User: The target is a bacterial nicotinamidase, an enzyme that hydrolyzes nicotinamide, and the binder is a nanobody.

Target sequence: MRNPEEFLQMGDGLLVVDVQRDFCPGGALPIPEGDKVVPVINAWAEAALKKHLPVYYSCDWHPEGHPSFKSHGGDWPKHCVQHTPGADFCADLFLAPASVVVVKGVRFDQDQLSVFDQTGFADKLRRDGVDRLWVAGLALDVCVLETVLDGVRSGFEVAVIVEGCRPVTPAGGQAALAAMKGADIYLLEEVDD

Starting nanobody: QVQLVESGGGLVQAGGSLRLSCAASGRRLNTYWMAWFRRAPGKEREFVAAINGSGGAAYYTDSVKGRFTISRDHAKNTVSLQMNSLRPEDTAVYYCAASRYLYMVLGNPDSWGQGTRVTVSA

Backbone model:
Amino acid sequence: MRNPEEFLQMGDGLLVVDVQRDFCPGGALPIPEGDKVVPVINAWAEAALKKHLPVYYSCDWHPEGHPSFKSHGGDWPKHCVQHTPGADFCADLFLAPASVVVVKGVRFDQDQLSVFDQTGFADKLRRDGVDRLWVAGLALDVCVLETVLDGVRSGFEVAVIVEGCRPVTPAGGQAALAAMKGADIYLLEEVDD
Amino acid sequence: QVQLVESGGGLVQAGGSLRLSCAASGRRLNTYWMAWFRRAPGKEREFVAAINGSGGAAYYTDSVKGRFTISRDHAKNTVSLQMNSLRPEDTAVYYCAASRYLYMVLGNPDSWGQGTRVTVSA
Repeated sequence: MRNPEEFLQMGDGLLVVDVQRDFCPGGALPIPEGDKVVPVINAWAEAALKKHLPVYYSCDWHPEGHPSFKSHGGDWPKHCVQHTPGADFCADLFLAPASVVVVKGVRFDQDQLSVFDQTGFADKLRRDGVDRLWVAGLALDVCVLETVLDGVRSGFEVAVIVEGCRPVTPAGGQAALAAMKGADIYLLEEVDD
Repeated sequence: QVQLVESGGGLVQAGGSLRLSCAASGRRLNTYWMAWFRRAPGKEREFVAAINGSGGAAYYTDSVKGRFTISRDHAKNTVSLQMNSLRPEDTAVYYCAASRYLYMVLGNPDSWGQGTRVTVSA
């Protein structure tokens, strides 16, 4: 395992996408092996903190009648509902002191998959002096994918910590990585043994 | 309620070009992943290309990379597939598909068109 400190530089920020109980094993909408992102993300968050780099956490925060739910014409069971345990961050996730939380998925009329979608996040990154955003979290082929594509469109250099992400499906994950490569996104992949 | 209608198919000689179009109605699809699939005679339907909602990212199956380009026009609510350097093995019925999520459009799309036939002669 490569040391995160080898990659992190002045001007970097770390974004942790939707590492919430409902997306982990035992939750309402579990991502396969979703909990395995936590140790990787914690190592990166601690390294970022040591280097005094900003760390950001996003979460889905859905109202009861969210349009992504099957009961309201969407594709998903209820998940990450406001003020429920399912919306909480995973228990073992390290929350860096003075970190920023970005709430999304709050609209009544449409979902917000990207952390940039009507949250003011791009402006926050600019005010913090972030030039390059390192991204990890859930799901590689949904919120992570849409977020990193928006990050590039917003003018940021973007890098993905692939070992700190898990996809909804293996095929979706492969397609997401290919799309990211085509969009000039750096993919940090671990090479075993 | 989303209706997808493909057009632009036809007969073309190998090495030629063809542009397919898919018109969407019933809903604006500006936040949807759109995809093209194809089915050759006697074969299963296979993925060809996909494009995200904004049009900023595209994904292609290996056999069409560098030859096919997927694009979209939000004002017309359409997605297009520009097919260059066509080969006889590109002969198939081409289908447009849509879903909110990449993994869904690849696996079990919410909507399909009826298809448009492309024949590439040697």

What is the site like, and how does the nanobody sit on it?

Model: The site combines helical residues, including L145, E146, L149, D150, R153 and several alanines, with loops carrying D75, W76, L113, D141, V142 and V168. Every structure here is predicted, and every binding outcome is inferred from those models, not measured. Numbering is sequential along each chain, with no antibody scheme.

In the nanobody, W33 of CDR1 meets target L145 and E146, while CDR2 lies along the helices. CDR3 places L102 against the helices too, and reaches the target's loops with R100, Y101, Y103 and M104. Each design is compared with the parent sequence, meaning the best one up to that point.

User: What does Y59→W do in the nanobody?

Model: It scores about level with the parent sequence, so Y59 stays. This CDR2 tyrosine rests against target A175 and A178, and tryptophan rests against the same pair. The alanine surface seems to accept either ring, with nothing gained from the larger one.

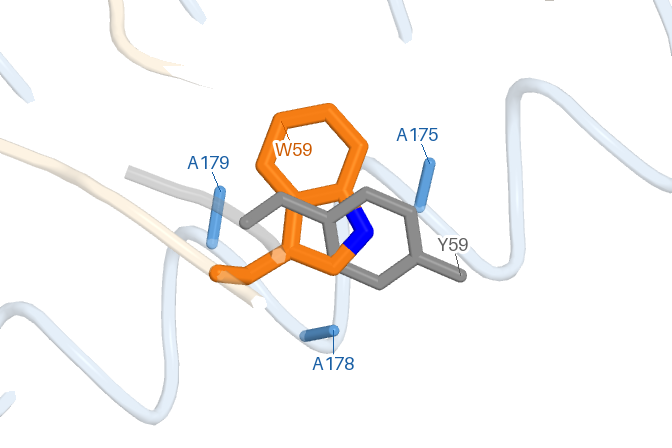
Y59→W beside target A175, A178 and A179, with the old side chain gray, the new one orange and target residues blue. The close-ups each come from a single predicted structure, whose polar contacts are dashed; the description keeps to bonds found in a majority of the models.

User: And A58→T, next door?

Model: This substitution is expected to enhance affinity greatly, and T58 enters the parent sequence. Alanine has no consistent contact with the target, and threonine only grazes target A179. Elsewhere, the hydrogen bond to target W76 passes from nanobody Y101 to Y103, which loses its packing against that tryptophan. The branched threonine may help shape CDR2 or adjust how the nanobody sits, but the contacts do not explain so large a gain.

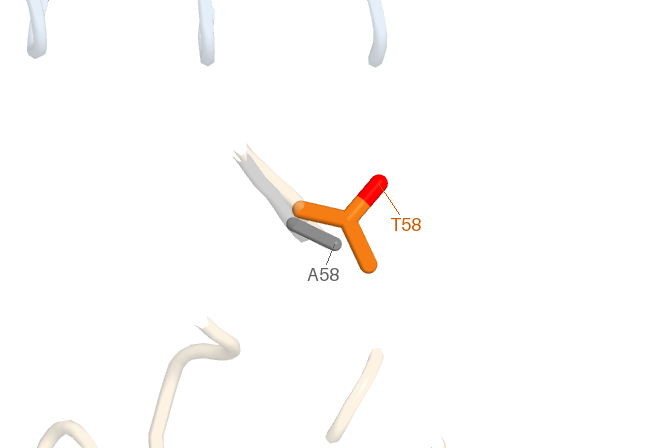
A58→T, with no target residue near enough to be drawn.

User: How does S54→N fare?

Model: It scores below the parent sequence and is dropped. Both side chains lie against target R153 from CDR2, so the amide finds no new partner. The hydrogen bond to target W76 also returns from nanobody Y103 to Y101, and Y103 leans on W76 again. That reversal may matter, though the cause of the loss is unclear.

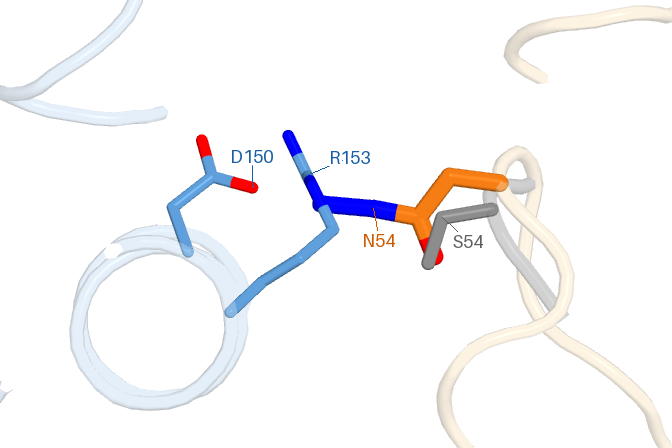
S54→N with target D150 and R153.

User: What about N52→Y?

Model: That design is far inferior by the score. N52, in CDR2, makes only light contact with target L149, and with tyrosine there the nanobody cannot be placed reliably. A large ring may not fit so near the helix, but there is no dependable structure to confirm it.

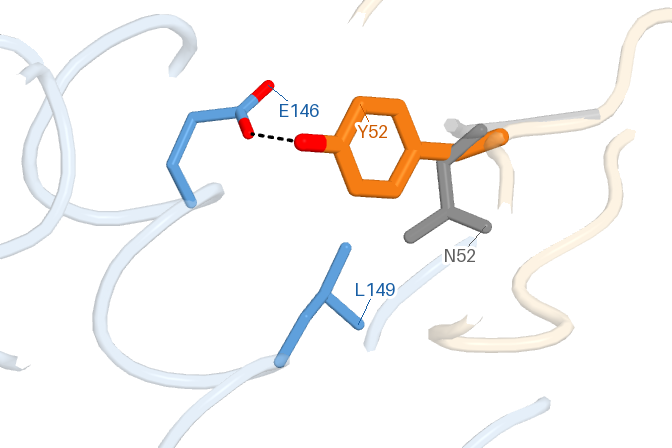
N52→Y with target E146 and L149.

User: Moving to CDR3, what happens with R100→Q?

Model: It is expected to reduce affinity, so arginine stays. R100 lies against target L113, whereas glutamine only skims L113 and D111. Nanobody Y103 loses contact with target D141, the W76 contacts rearrange, and nanobody L106 reaches target A175 without making up the difference. A long, positive side chain plausibly suits these acidic loops better than a shorter, neutral one.

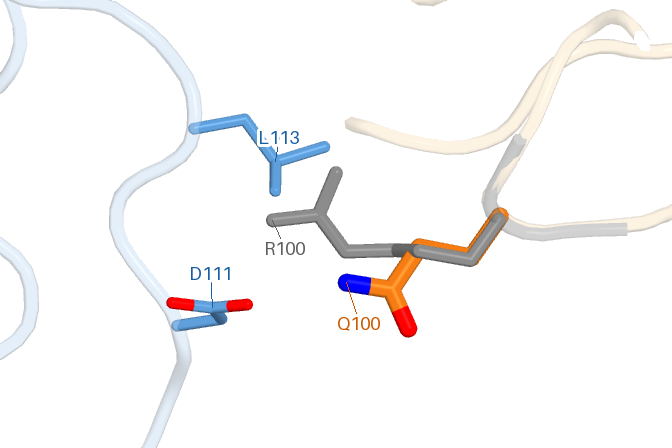
R100→Q with target D111 and L113.

User: And Y101→R?

Model: It scores far below the parent sequence. The tyrosine nestles among target D75, W76, L113 and V142, while the arginine design yields no trustworthy binding arrangement. Despite the nearby acids, this spot appears to need a ring that can cover nonpolar side chains, and positive charge is no replacement.

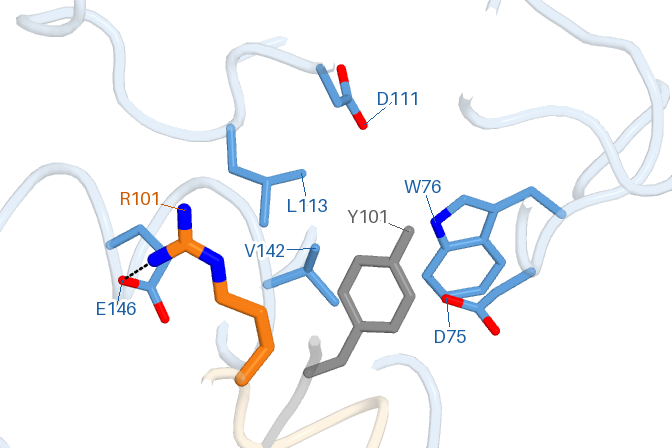
Y101→R among target D75, W76, D111, L113, V142 and E146.

User: What does W33→Y do in CDR1?

Model: This substitution is expected to reduce affinity sharply. Tryptophan does two jobs, pressing against target L145 and donating a hydrogen bond to E146. With tyrosine, the model of the complex becomes uncertain. Tyrosine is also aromatic and can donate a hydrogen bond, so the indole's particular size and geometry probably matter.

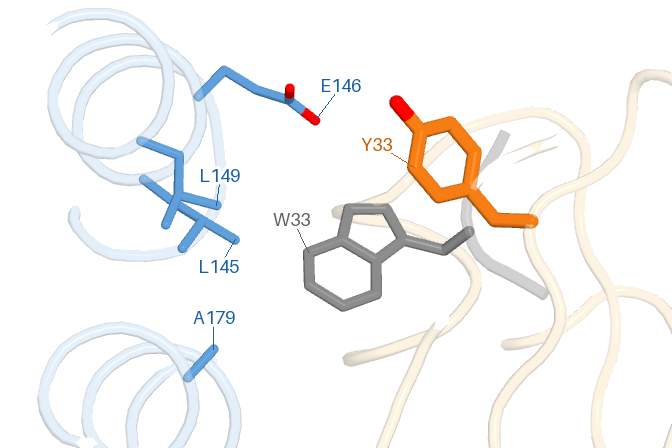
W33→Y with target L145, E146, L149 and A179.

User: How about S54→K?

Model: The design is far superior by the score, and K54 joins T58 in the parent sequence. Lysine keeps serine's contact with target R153 and adds a salt bridge to target D150. Its reach and charge are the likely reason, since the shorter, neutral asparagine makes no such pair. The attraction to D150 apparently outweighs any repulsion from R153.

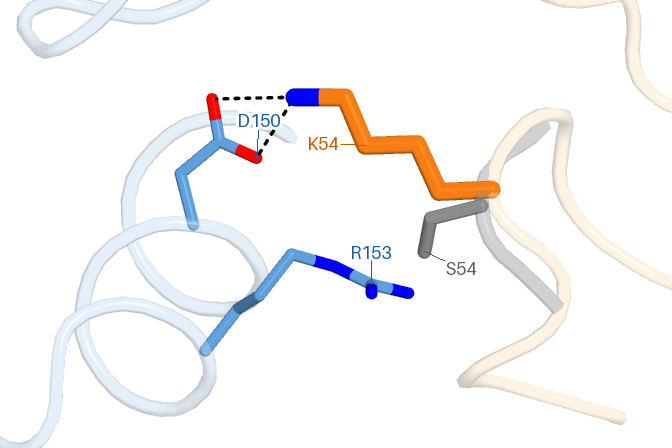
S54→K with target D150 and R153.

User: What comes of G56→Q?

Model: Predicted affinity is essentially unchanged, and the parent sequence keeps glycine. This CDR2 glycine just brushes target A183. Glutamine lies against target L149 and hydrogen bonds to its backbone, but the cost of ordering a flexible polar side chain may cancel the benefit.

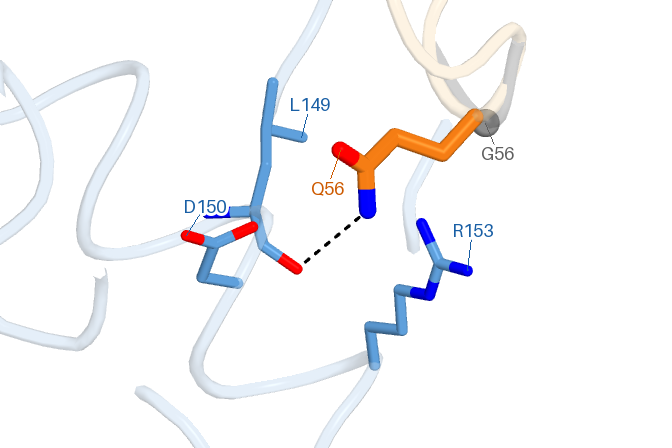
G56→Q with target L149, D150 and R153.

User: And Y103→K?

Model: By the score, it is far inferior. In the parent sequence, this CDR3 tyrosine covers target V142 and V168, and with lysine no dependable placement emerges. Valines offer a charged group little in return for shedding water, which may explain the loss.

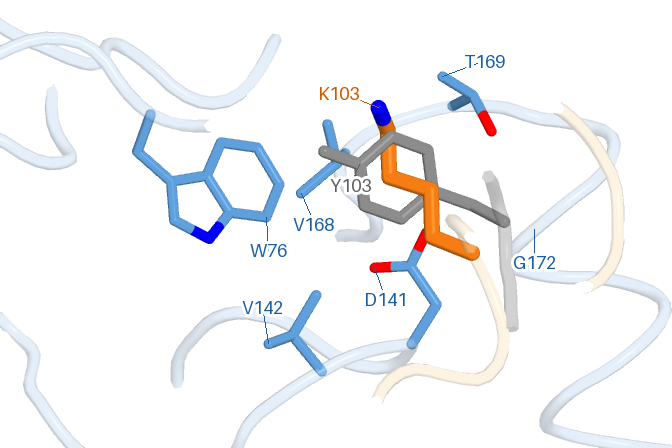
Y103→K among target W76, D141, V142, V168, T169 and G172.

User: What is the effect of A57→V?

Model: It scores far below the parent sequence. The CDR2 alanine sits against target L149, and valine keeps that contact while also reaching A179. The added contact does not itself explain the drop. One possibility is that a branched side chain crowds a place where the loop needs to lie close to the helices.

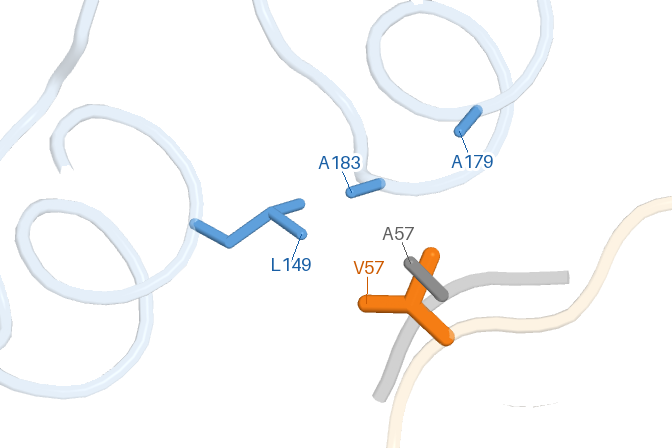
A57→V with target L149, A179 and A183.

User: How does Y103→I compare?

Model: It is expected to reduce affinity, though less than lysine does. Isoleucine keeps target V168 and touches W76 and D141, but loses V142. Nanobody W33 and N52 also settle against target L149. Taken together, the two substitutions suggest that nonpolar character preserves part of the fit, while the broad tyrosine ring fits best.

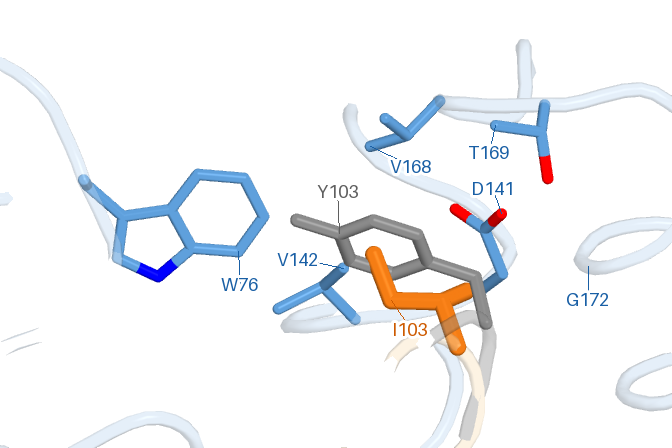
Y103→I among target W76, D141, V142, V168, T169 and G172.

User: What about W33→V?

Model: This design is much inferior by the score, and its position on the target is uncertain. Valine cannot supply the side-chain hydrogen bond to target E146 and has far less surface to offer L145. Given the tyrosine result, neither hydrophobicity nor aromaticity alone seems enough here.

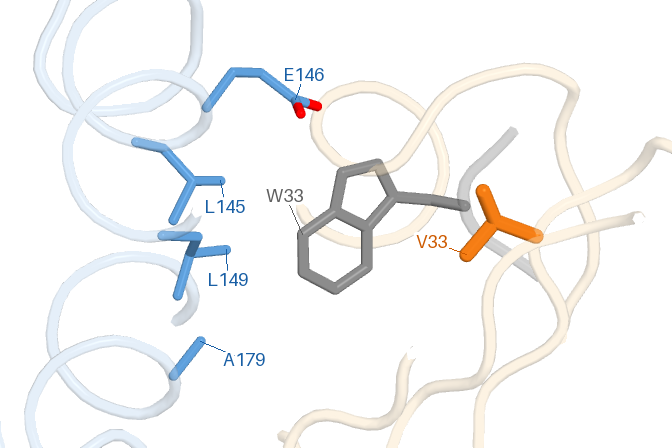
W33→V with target L145, E146, L149 and A179.

User: And G56→Y?

Model: It scores below the parent sequence. Where glycine hardly meets the target, tyrosine lies against L149 and R153, hydrogen bonds to the backbones of L149 and D150, and bonds to the D150 side chain. Nanobody W33 gains contact with target L149 as well. However, nanobody K54 loses its packing with target R153, and nanobody L102 loses target A176. The ring may win its contacts by disturbing more useful ones.

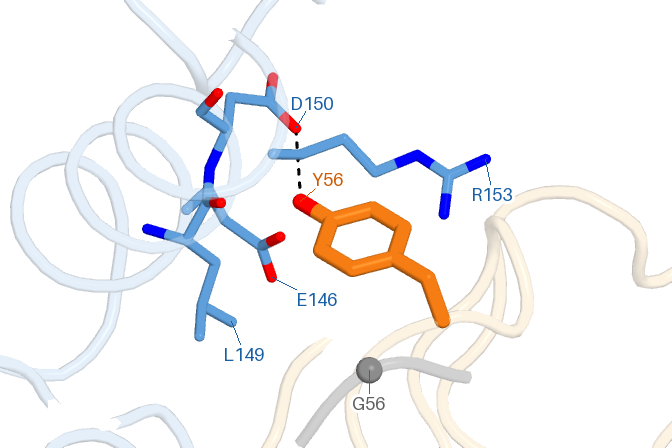
G56→Y with target E146, L149, D150 and R153.

User: What does A57→I give?

Model: It is expected to reduce affinity substantially. Isoleucine retains target L149 and extends to A183, while nanobody W33 and L106 pick up target L149 and A175, respectively. As with valine, more contact accompanies a much poorer result, which supports the inference that this position has little room for branched bulk.

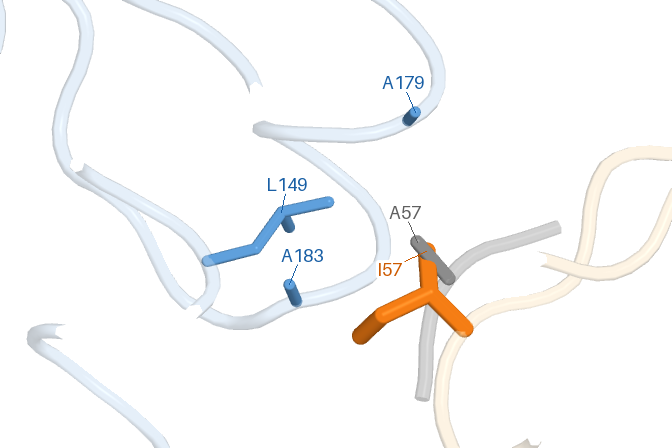
A57→I with target L149, A179 and A183.

User: How does G56→D fare?

Model: It scores above the parent sequence, and D56 is carried forward. In place of glycine's faint contact with target A183, aspartate forms a salt bridge with target R153. Nanobody Y103 also gains contact with target T169. Since neutral glutamine and tyrosine add contacts here without helping, the complementary charge is the likely advantage.

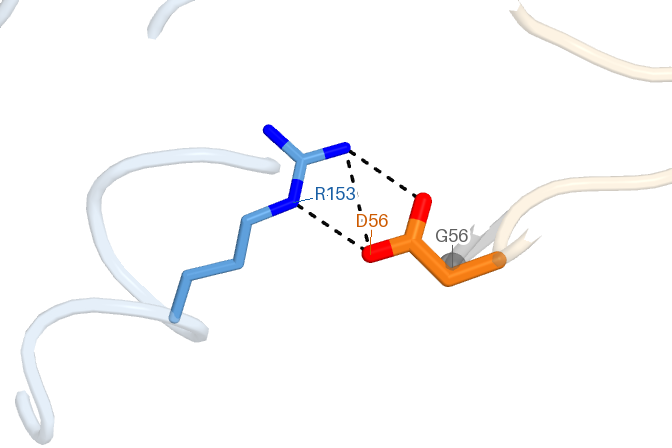
G56→D with target R153.

User: And L102→W?

Model: That design is far inferior by the score, so leucine stays. This CDR3 residue fits against target L145, A175 and A176, and with tryptophan the complex cannot be modelled convincingly. The nonpolar space among those helical residues is probably too small for an indole.

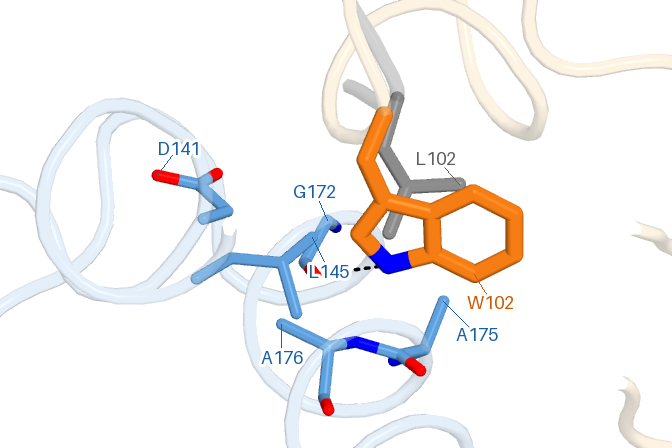
L102→W with target D141, L145, G172, A175 and A176.

User: Which design is best overall?

Model: The one combining A58→T, S54→K and G56→D. It scores far above the starting nanobody, and its interface is predicted with confidence.

Its sequence: QVQLVESGGGLVQAGGSLRLSCAASGRRLNTYWMAWFRRAPGKEREFVAAINGKGDATYYTDSVKGRFTISRDHAKNTVSLQMNSLRPEDTAVYYCAASRYLYMVLGNPDSWGQGTRVTVSA

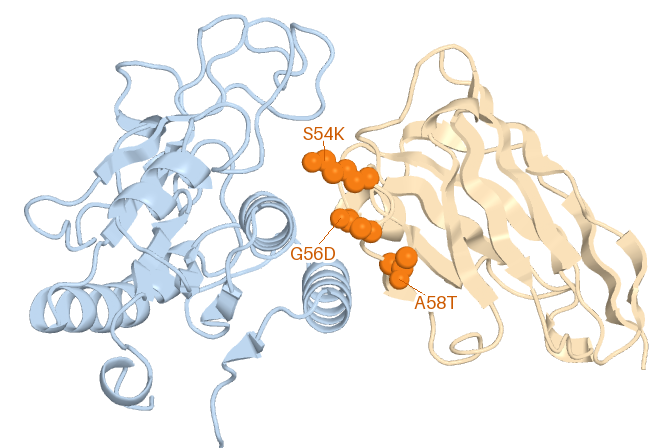
The whole final complex, with the target pale blue, the nanobody pale orange and the side chains from A58→T, S54→K and G56→D as orange spheres.

User: So what does this target want from a binder?

Model: The predictions favor a closely fitted nonpolar core with matched charges beside it. In the core, nanobody W33 covers target L145 and hydrogen bonds to E146, and a leucine at nanobody position 102 fits against target L145, A175 and A176. Tyrosines suit the loops, with nanobody Y101 on target D75, W76 and L113, and nanobody Y103 on target V142, V168 and T169.

Around that core, the favored nanobody has K54 paired with target D150, D56 with target R153, and R100, in the final model, with target D75. It keeps a small alanine at 57, has threonine at 58 for reasons the contacts leave open, and accepts tyrosine or tryptophan at 59.

The predictions argue against replacing W33, putting positive charges in place of Y101 or Y103, adding bulk at 52, 57 or 102, or placing tyrosine at 56. Extra contacts alone are a poor guide on this surface, where the side chain's size and charge appear to count for more.